Side-chain substitutions in a minibinder against L-fuculose phosphate aldolase

The site on L-fuculose phosphate aldolase from Methanomicrobiales posed a problem of mixed chemistry. A binder had to cover a hydrophobic patch of methionine, phenylalanine and aliphatic side chains while accommodating the glutamates, lysine and backbone groups around it, which are costly to strip of water without a polar partner.

Target sequence: MNHAAEFQRIGKRLREEGLVSANFGNMSVRKGDGLLITRNGAFLDSPGELVYVAMAGAIPQEASSECKLHREVYRITPHHAVVHAHPPHAVATSLHRDRIVPVDSEGVMFCPSVPVVTGLPGSMEMAENVASALKDHKVVIVRGHGTVCGAGSLEEGYVLTSIVEHSCRVLLLSRGGCD

Starting binder, 68 residues: SLSINSRMLVDALKSFRARGMAVTRESLRIAAKLAAESGVPFTEADLEEVRQAFLAEEGDPDNDDDLQ

A model of the two together, with the target as the first chain:
Amino acid sequence: MNHAAEFQRIGKRLREEGLVSANFGNMSVRKGDGLLITRNGAFLDSPGELVYVAMAGAIPQEASSECKLHREVYRITPHHAVVHAHPPHAVATSLHRDRIVPVDSEGVMFCPSVPVVTGLPGSMEMAENVASALKDHKVVIVRGHGTVCGAGSLEEGYVLTSIVEHSCRVLLLSRGGCD
Amino acid sequence: SLSINSRMLVDALKSFRARGMAVTRESLRIAAKLAAESGVPFTEADLEEVRQAFLAEEGDPDNDDDLQ
């Protein structure tokens, strides 16, 4: 019932690890017949009141501007939480690849294939591309924009996001060292 | 001595703890599920070996009942 403490705890970890900055990024969980999402413009390490959004109908103005994406994920996948972050190494790696294949052991074990999709931020096209990818993957990268993780909880979403960022950092460093 | 995959899972549990995730029987089950979904399955016997190795290596003096 008290989701605010979990959102703040996970949002703080996202910010501390550099996976989000300022008021970027957003998170949600399934709630009843809808979802609870961070507010438009929220700083994730101090998210304040959460916004309930039904699975159908208008999205409240106070909800995150990327709420369409979260709702579409819940509509077509079984995920119970969505974490959207802007990890810089994941974003950088996405600029030149259509799929990320980790080479570090955690990435191989937990996220062995991370698809890259496209779409304008806030658009329904991006929401559909992300949600379709999350049917078969835990994490997807929107090229040049950020990661979206579907998971059973916010904590799992944070951990998987952290793993993918680390895998992308290793990929970038290993290529720079080899070439 | 553990198999390569079981060793990797023990190390992943340590990494999850470093990220602030509680390491419980549920955490172990979740980690095993996530690995299996990625093509790295574990038997129940494997998971028991992982559990025992994690408990031995982490040296919890309070004998964390969540992983017992």

The binder met this surface mainly through its first two helices. All structures and binding outcomes here were computed, and none is an experimental finding. Each variant was made from the working design, the best so far, and compared with it.

1. Phe16Gly removed a ring in helix 1 that had rested against target Phe110, Val159 and Ile163. Binding-wise, the variant was predicted to be impaired. It could not be placed reliably on the target, but glycine probably left the hydrophobic patch uncovered and made the helix more flexible. Phe16 stayed.

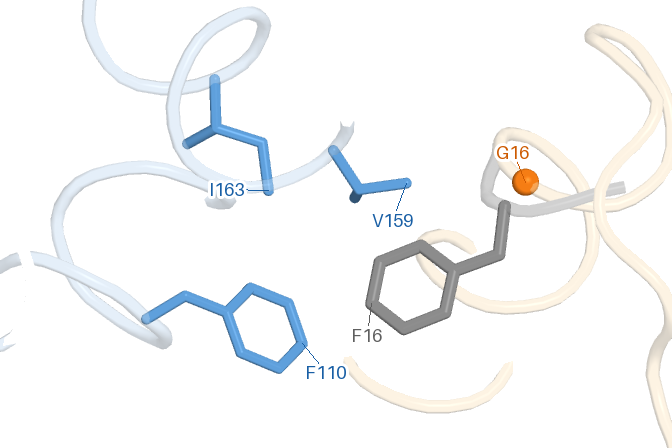
Phe16Gly laid onto the earlier pose, with the old side chain gray, the new residue orange, and target Phe110, Val159 and Ile163 blue. Each close-up shows one of several predicted models, with close polar atoms joined by dashes; some don't hold up in repeat predictions, and the text doesn't count them.

2. Ala22Val enlarged a loop residue that had only grazed target Glu155. Due to this substitution, the modelled interaction was reinforced. Val22 lightly touched target Arg13 and Tyr158, while binder Ile30 gained contact with target Val159 and binder Ser38 lost its hydrogen bond to the backbone of target Phe110. A small shift toward closer hydrophobic packing may explain the gain. Val22 entered the working design.

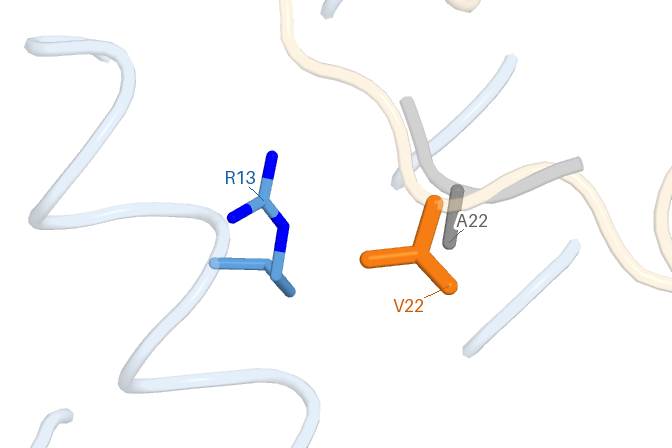
Ala22Val beside target Arg13, with the old binder laid onto the new pose.

3. Glu37Tyr replaced a helix 2 carboxylate that had lain against target Lys138 and formed a salt bridge with it. Following the substitution, the binder was predicted to bind far more weakly. No dependable pose emerged; a bulky, rigid ring may have fitted poorly at this polar edge. Glu37 was retained.

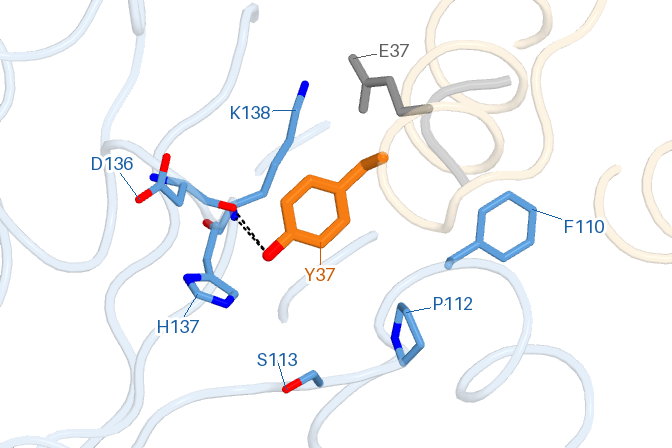
Glu37Tyr with target Phe110, Pro112, Lys138 and their neighbours.

4. Glu37Asp shortened the same partner of target Lys138 by one methylene. In predicted binding, the variant was essentially unchanged. Asp37 kept both the contact and the salt bridge, suggesting that the flexible lysine could meet a polar group at either length. The working design kept Glu37.

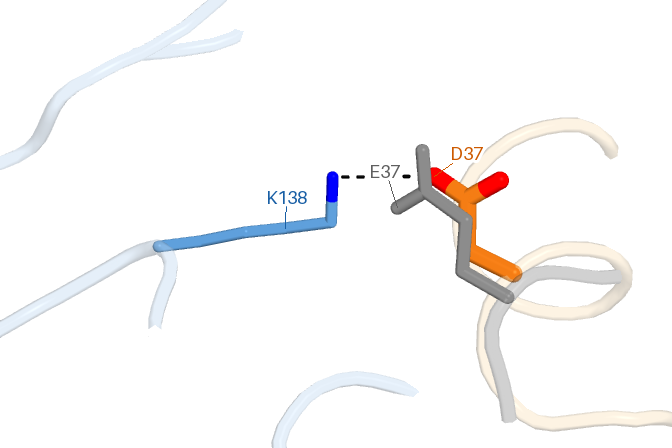
Glu37Asp beside target Lys138.

5. Arg19Leu + Met21Val + Glu26Leu + Ile30Val altered helix 1, the following loop and helix 2. Arg19 had touched target His166, Met21 target Tyr158 and Val159, Glu26 target Glu155, and Ile30 target Glu155, Glu156 and Val159. Due to the combination, the computed interaction was severely undermined. The binder's placement became uncertain. Shorter hydrophobic side chains and lost charges could both have contributed, but no single substitution could be blamed, and none was kept.

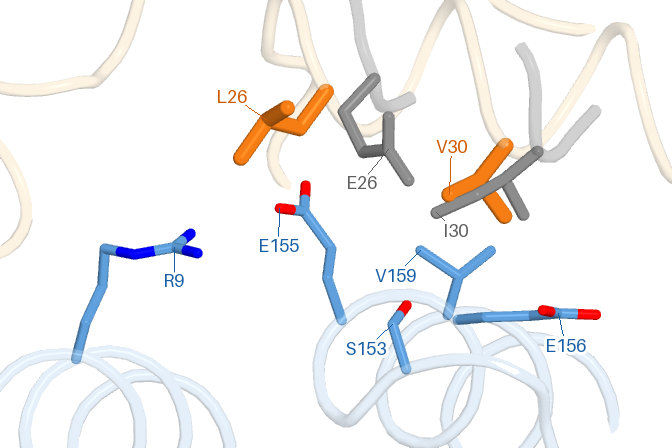
Ile30Val and Glu26Leu near target Glu155, Glu156 and Val159.

6. Met21Ala trimmed the loop side chain that had lain across target Tyr158 and Val159. Following this change, the binder was expected to bind more weakly. Ala21 merely brushed target Arg13, and binder Phe16 lost contact with target Phe110, although binder Ser38 regained its hydrogen bond to that residue's backbone. Methionine's reach apparently supplied packing that the recovered bond could not replace, so Met21 stayed.

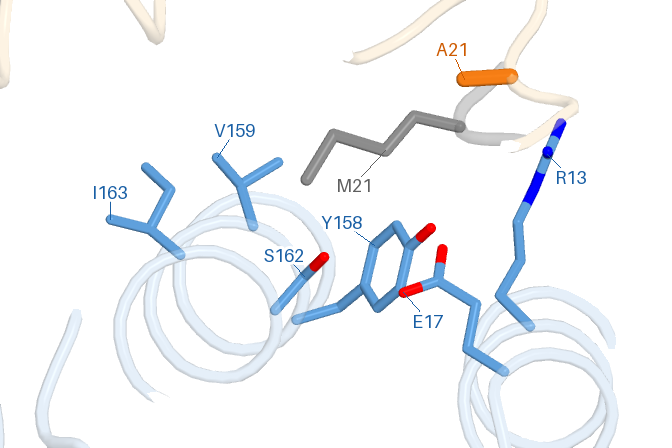
Met21Ala with target Arg13, Tyr158, Val159 and nearby residues.

7. Leu34Val shortened a helix 2 residue nestled among target Phe110, Lys138 and Leu160. Binding-wise, the variant was greatly impaired in the prediction. There was no trustworthy pose to inspect. Valine branches closer to the backbone and favors helices less than leucine, so it plausibly both fell short of the patch and unsettled the helix. Leu34 remained.

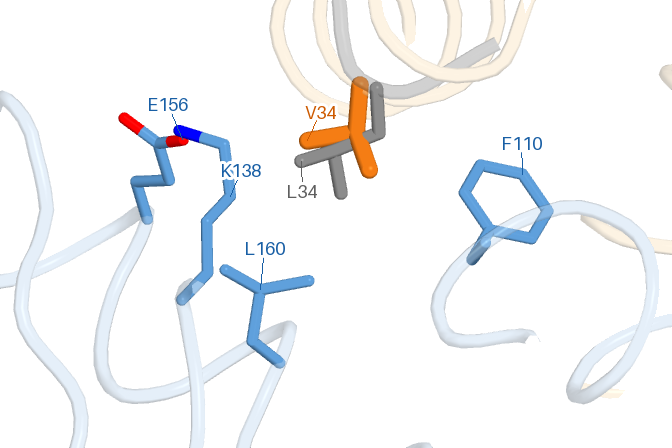
Leu34Val among target Phe110, Lys138, Glu156 and Leu160.

8. Ser27Ala removed a hydroxyl from a helix 2 residue in marginal contact with target Glu155. Due to the substitution, the predicted interaction was undermined. Ala27 made the same faint contact, so the contacts did not explain the loss. The variant was set aside.

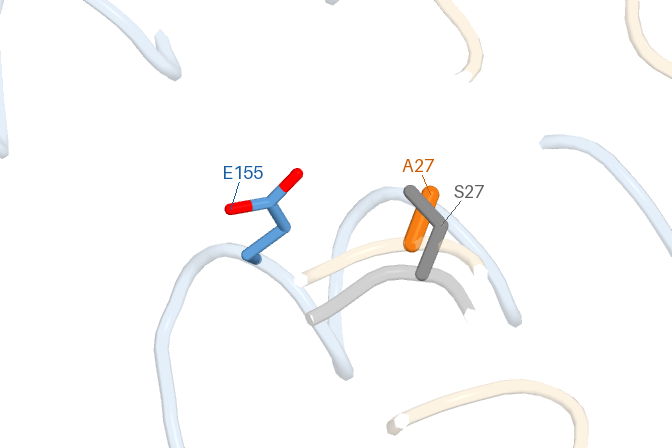
Ser27Ala beside target Glu155.

9. Ser27Thr kept that hydroxyl and added a methyl group, again at the fringe of target Glu155. Following this substitution, the binder was predicted to bind more strongly. Thr27 still scarcely reached the glutamate. Together with the alanine result, this suggested a useful role for the hydroxyl, perhaps with the methyl steadying local packing, although the contacts showed neither effect. Thr27 was carried forward.

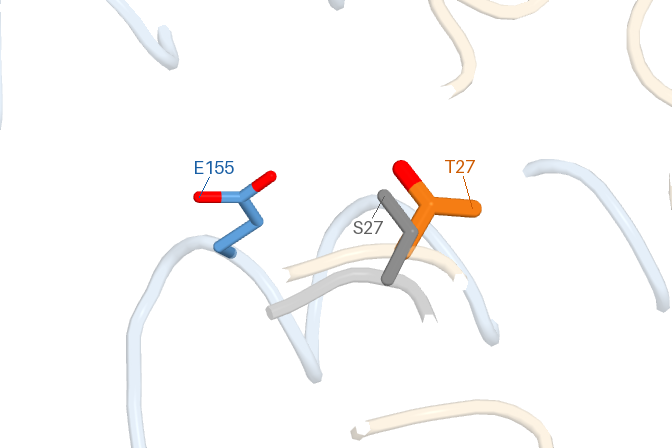
Ser27Thr beside target Glu155.

10. Ser38Asn lengthened a helix 2 residue that, in the working design, hydrogen-bonded to the backbone of target Met109. In modelled binding, the variant was improved. Asn38 bonded to the backbones of both target Met109 and Phe110 and leaned on target Pro112. Its amide probably spanned neighbouring backbone groups more readily than a short hydroxyl could. Asn38 joined the working design.

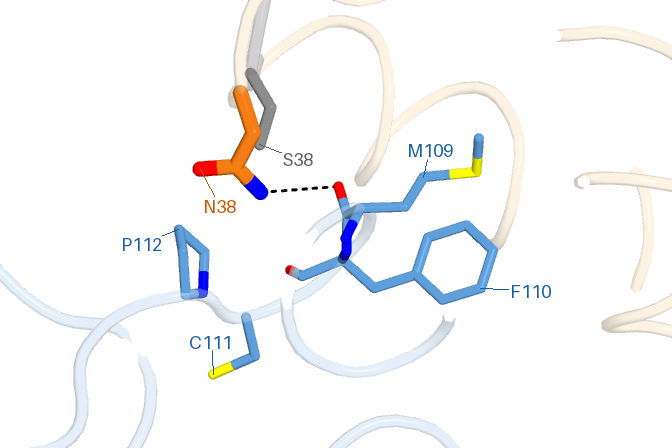
Ser38Asn with target Met109, Phe110, Cys111 and Pro112.

11. Glu37Gln neutralized a side chain that had paired with target Lys138 but also sat near the negative charge of target Glu156. The computed interaction was largely undisturbed by the change. Gln37 hydrogen-bonded to the lysine, so a polar partner seemed sufficient, and relief of repulsion may have offset the lost salt bridge. Glu37 stayed.

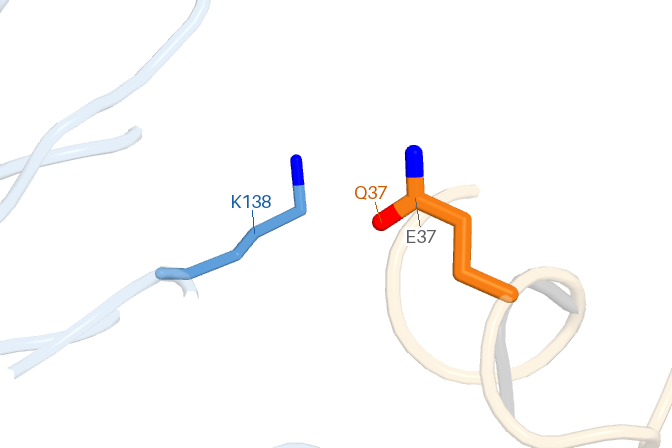
Glu37Gln beside target Lys138.

12. Val40Thr exchanged a methyl for a hydroxyl in a loop residue that had skimmed target Met109. Following the substitution, the binder was expected to bind about as strongly as before. Thr40 kept that slight touch, while binder Asn38 lost its hydrogen bond to the target Met109 backbone. This peripheral position apparently tolerated a polar side chain of similar shape. Val40 was retained.

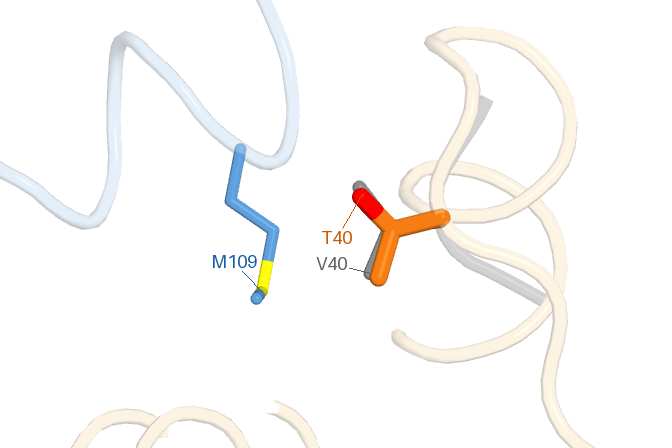
Val40Thr beside target Met109.

13. Val22Tyr put an aromatic ring where the loop valine had just reached target Arg13. Binding-wise, the variant was predicted to be about the same. Tyr22 lay more fully against the arginine, but this extra contact at the edge of the site seemed to add little. The working design kept Val22.

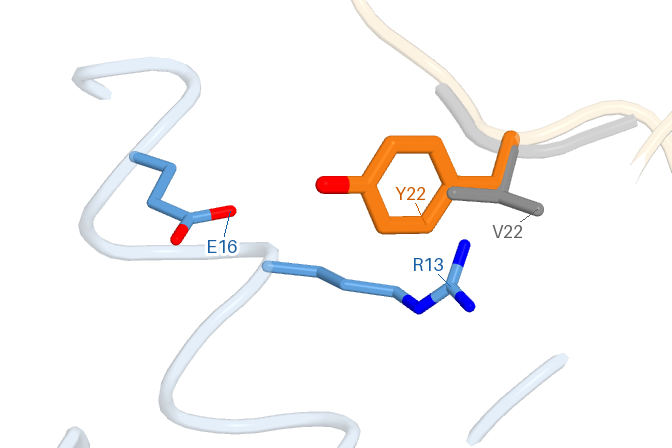
Val22Tyr with target Arg13 and Glu16.

14. Phe16Tyr added a hydroxyl to the ring then contacting target Glu106, Phe110, Val159 and Ile163. The substitution left the modelled strength of the interaction roughly undisturbed. Tyr16 traded target Val159 for His166. Binder Ala12 gained contact with target Glu106, and hydrogen bonds formed from the binder's Val22 backbone to target Tyr158 and from binder Thr24 to target Glu155. However, binder Ser15 and Arg19 lost their polar links to target Glu106, and Arg19 its bond to target Ser162. Gains and losses presumably cancelled, and Phe16 stayed.

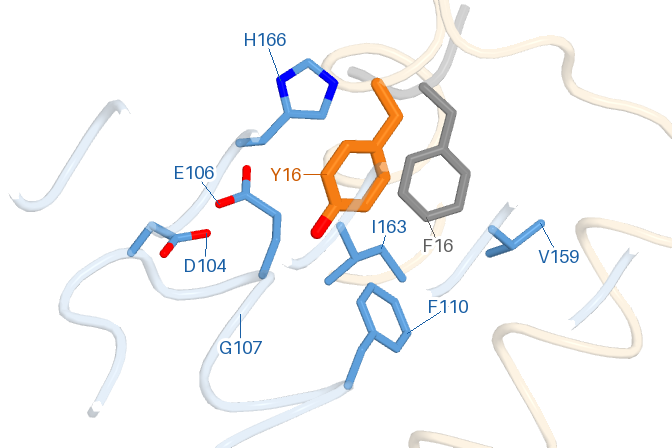
Phe16Tyr among target Glu106, Phe110, Val159, Ile163 and His166.

15. Ile30His placed an imidazole in helix 2, where isoleucine had pressed against target Glu155, Glu156 and Val159. Following this change, the binder was predicted to bind much more weakly. Its position on the target was unresolved. Despite the nearby acids, this spot probably suited an aliphatic side chain better than a flat, polar ring. Ile30 remained.

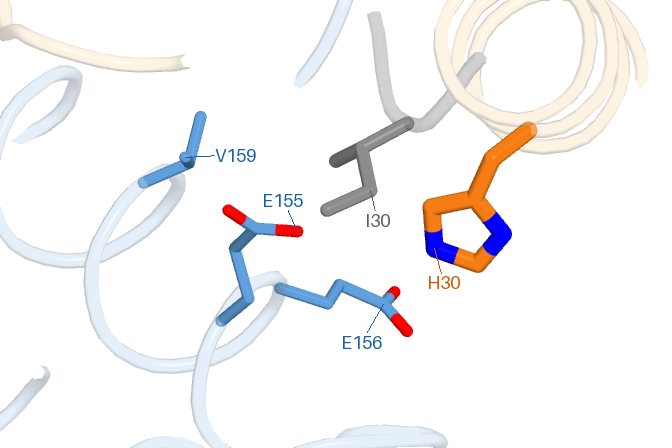
Ile30His with target Glu155, Glu156 and Val159.

16. Met8Lys + Leu9Met + Phe54Tyr + Asp60Leu combined changes in and away from the interface. In helix 1, Met8 had touched target Met109 and Leu9 target Phe110; Phe54 in helix 3 and Asp60 in a loop had no consistent target contact. In predicted binding, the variant was improved. Lys8 and Met9 kept the same partners, and Tyr54 and Leu60 still made no lasting contact. Lysine's methylenes can pack against methionine, and a flexible methionine can adapt to an aromatic ring, but the contacts did not explain the gain and no substitution could be credited alone. All four were kept.

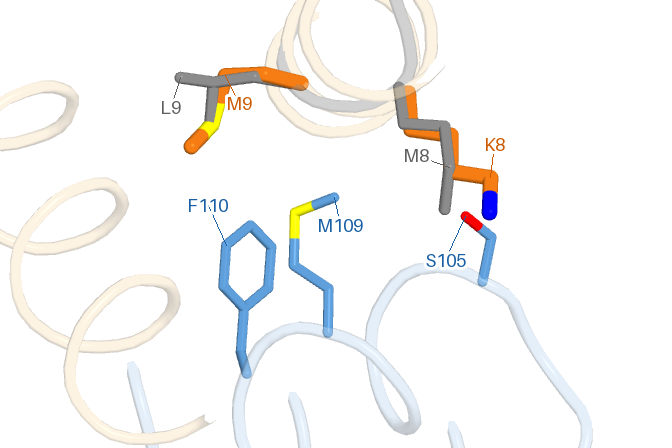
Leu9Met and Met8Lys with target Ser105, Met109 and Phe110.

The best design overall carried Met8Lys + Leu9Met + Ala22Val + Ser27Thr + Ser38Asn + Phe54Tyr + Asp60Leu. It ranked far above the start in predicted binding, and its interface was modelled with confidence.

Final binder: SLSINSRKMVDALKSFRARGMVVTRETLRIAAKLAAENGVPFTEADLEEVRQAYLAEEGLPDNDDDLQ

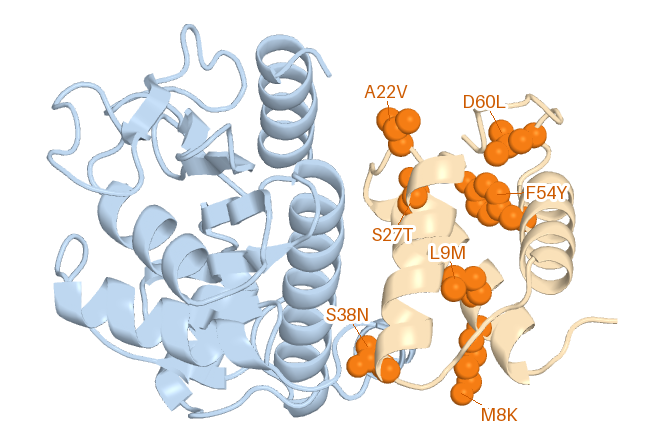
The whole final complex, with the target pale blue, the binder pale orange and the side chains that differ from the start as orange spheres.

The predictions favored a binder that covered target Phe110, Tyr158, Val159, Leu160 and Ile163 with substantial hydrophobic side chains: an aromatic ring at binder position 16, methionine at 21, isoleucine at 30 and leucine at 34. Binder residues 8 and 9 and alanines 12, 31 and 35 completed the packing around target Met109 and Phe110.

Around that core, they favored binder Asn38 against the target backbone, threonine at 27, something larger than alanine at 22, and an acid or amide at 37 facing target Lys138. Binder Ser15 and Arg19 supplied polar partners for target Glu106. The changes to avoid, by these predictions, were shrinking binder residues 16, 21 or 34, removing the hydroxyl at 27, and introducing histidine at 30 or tyrosine at 37.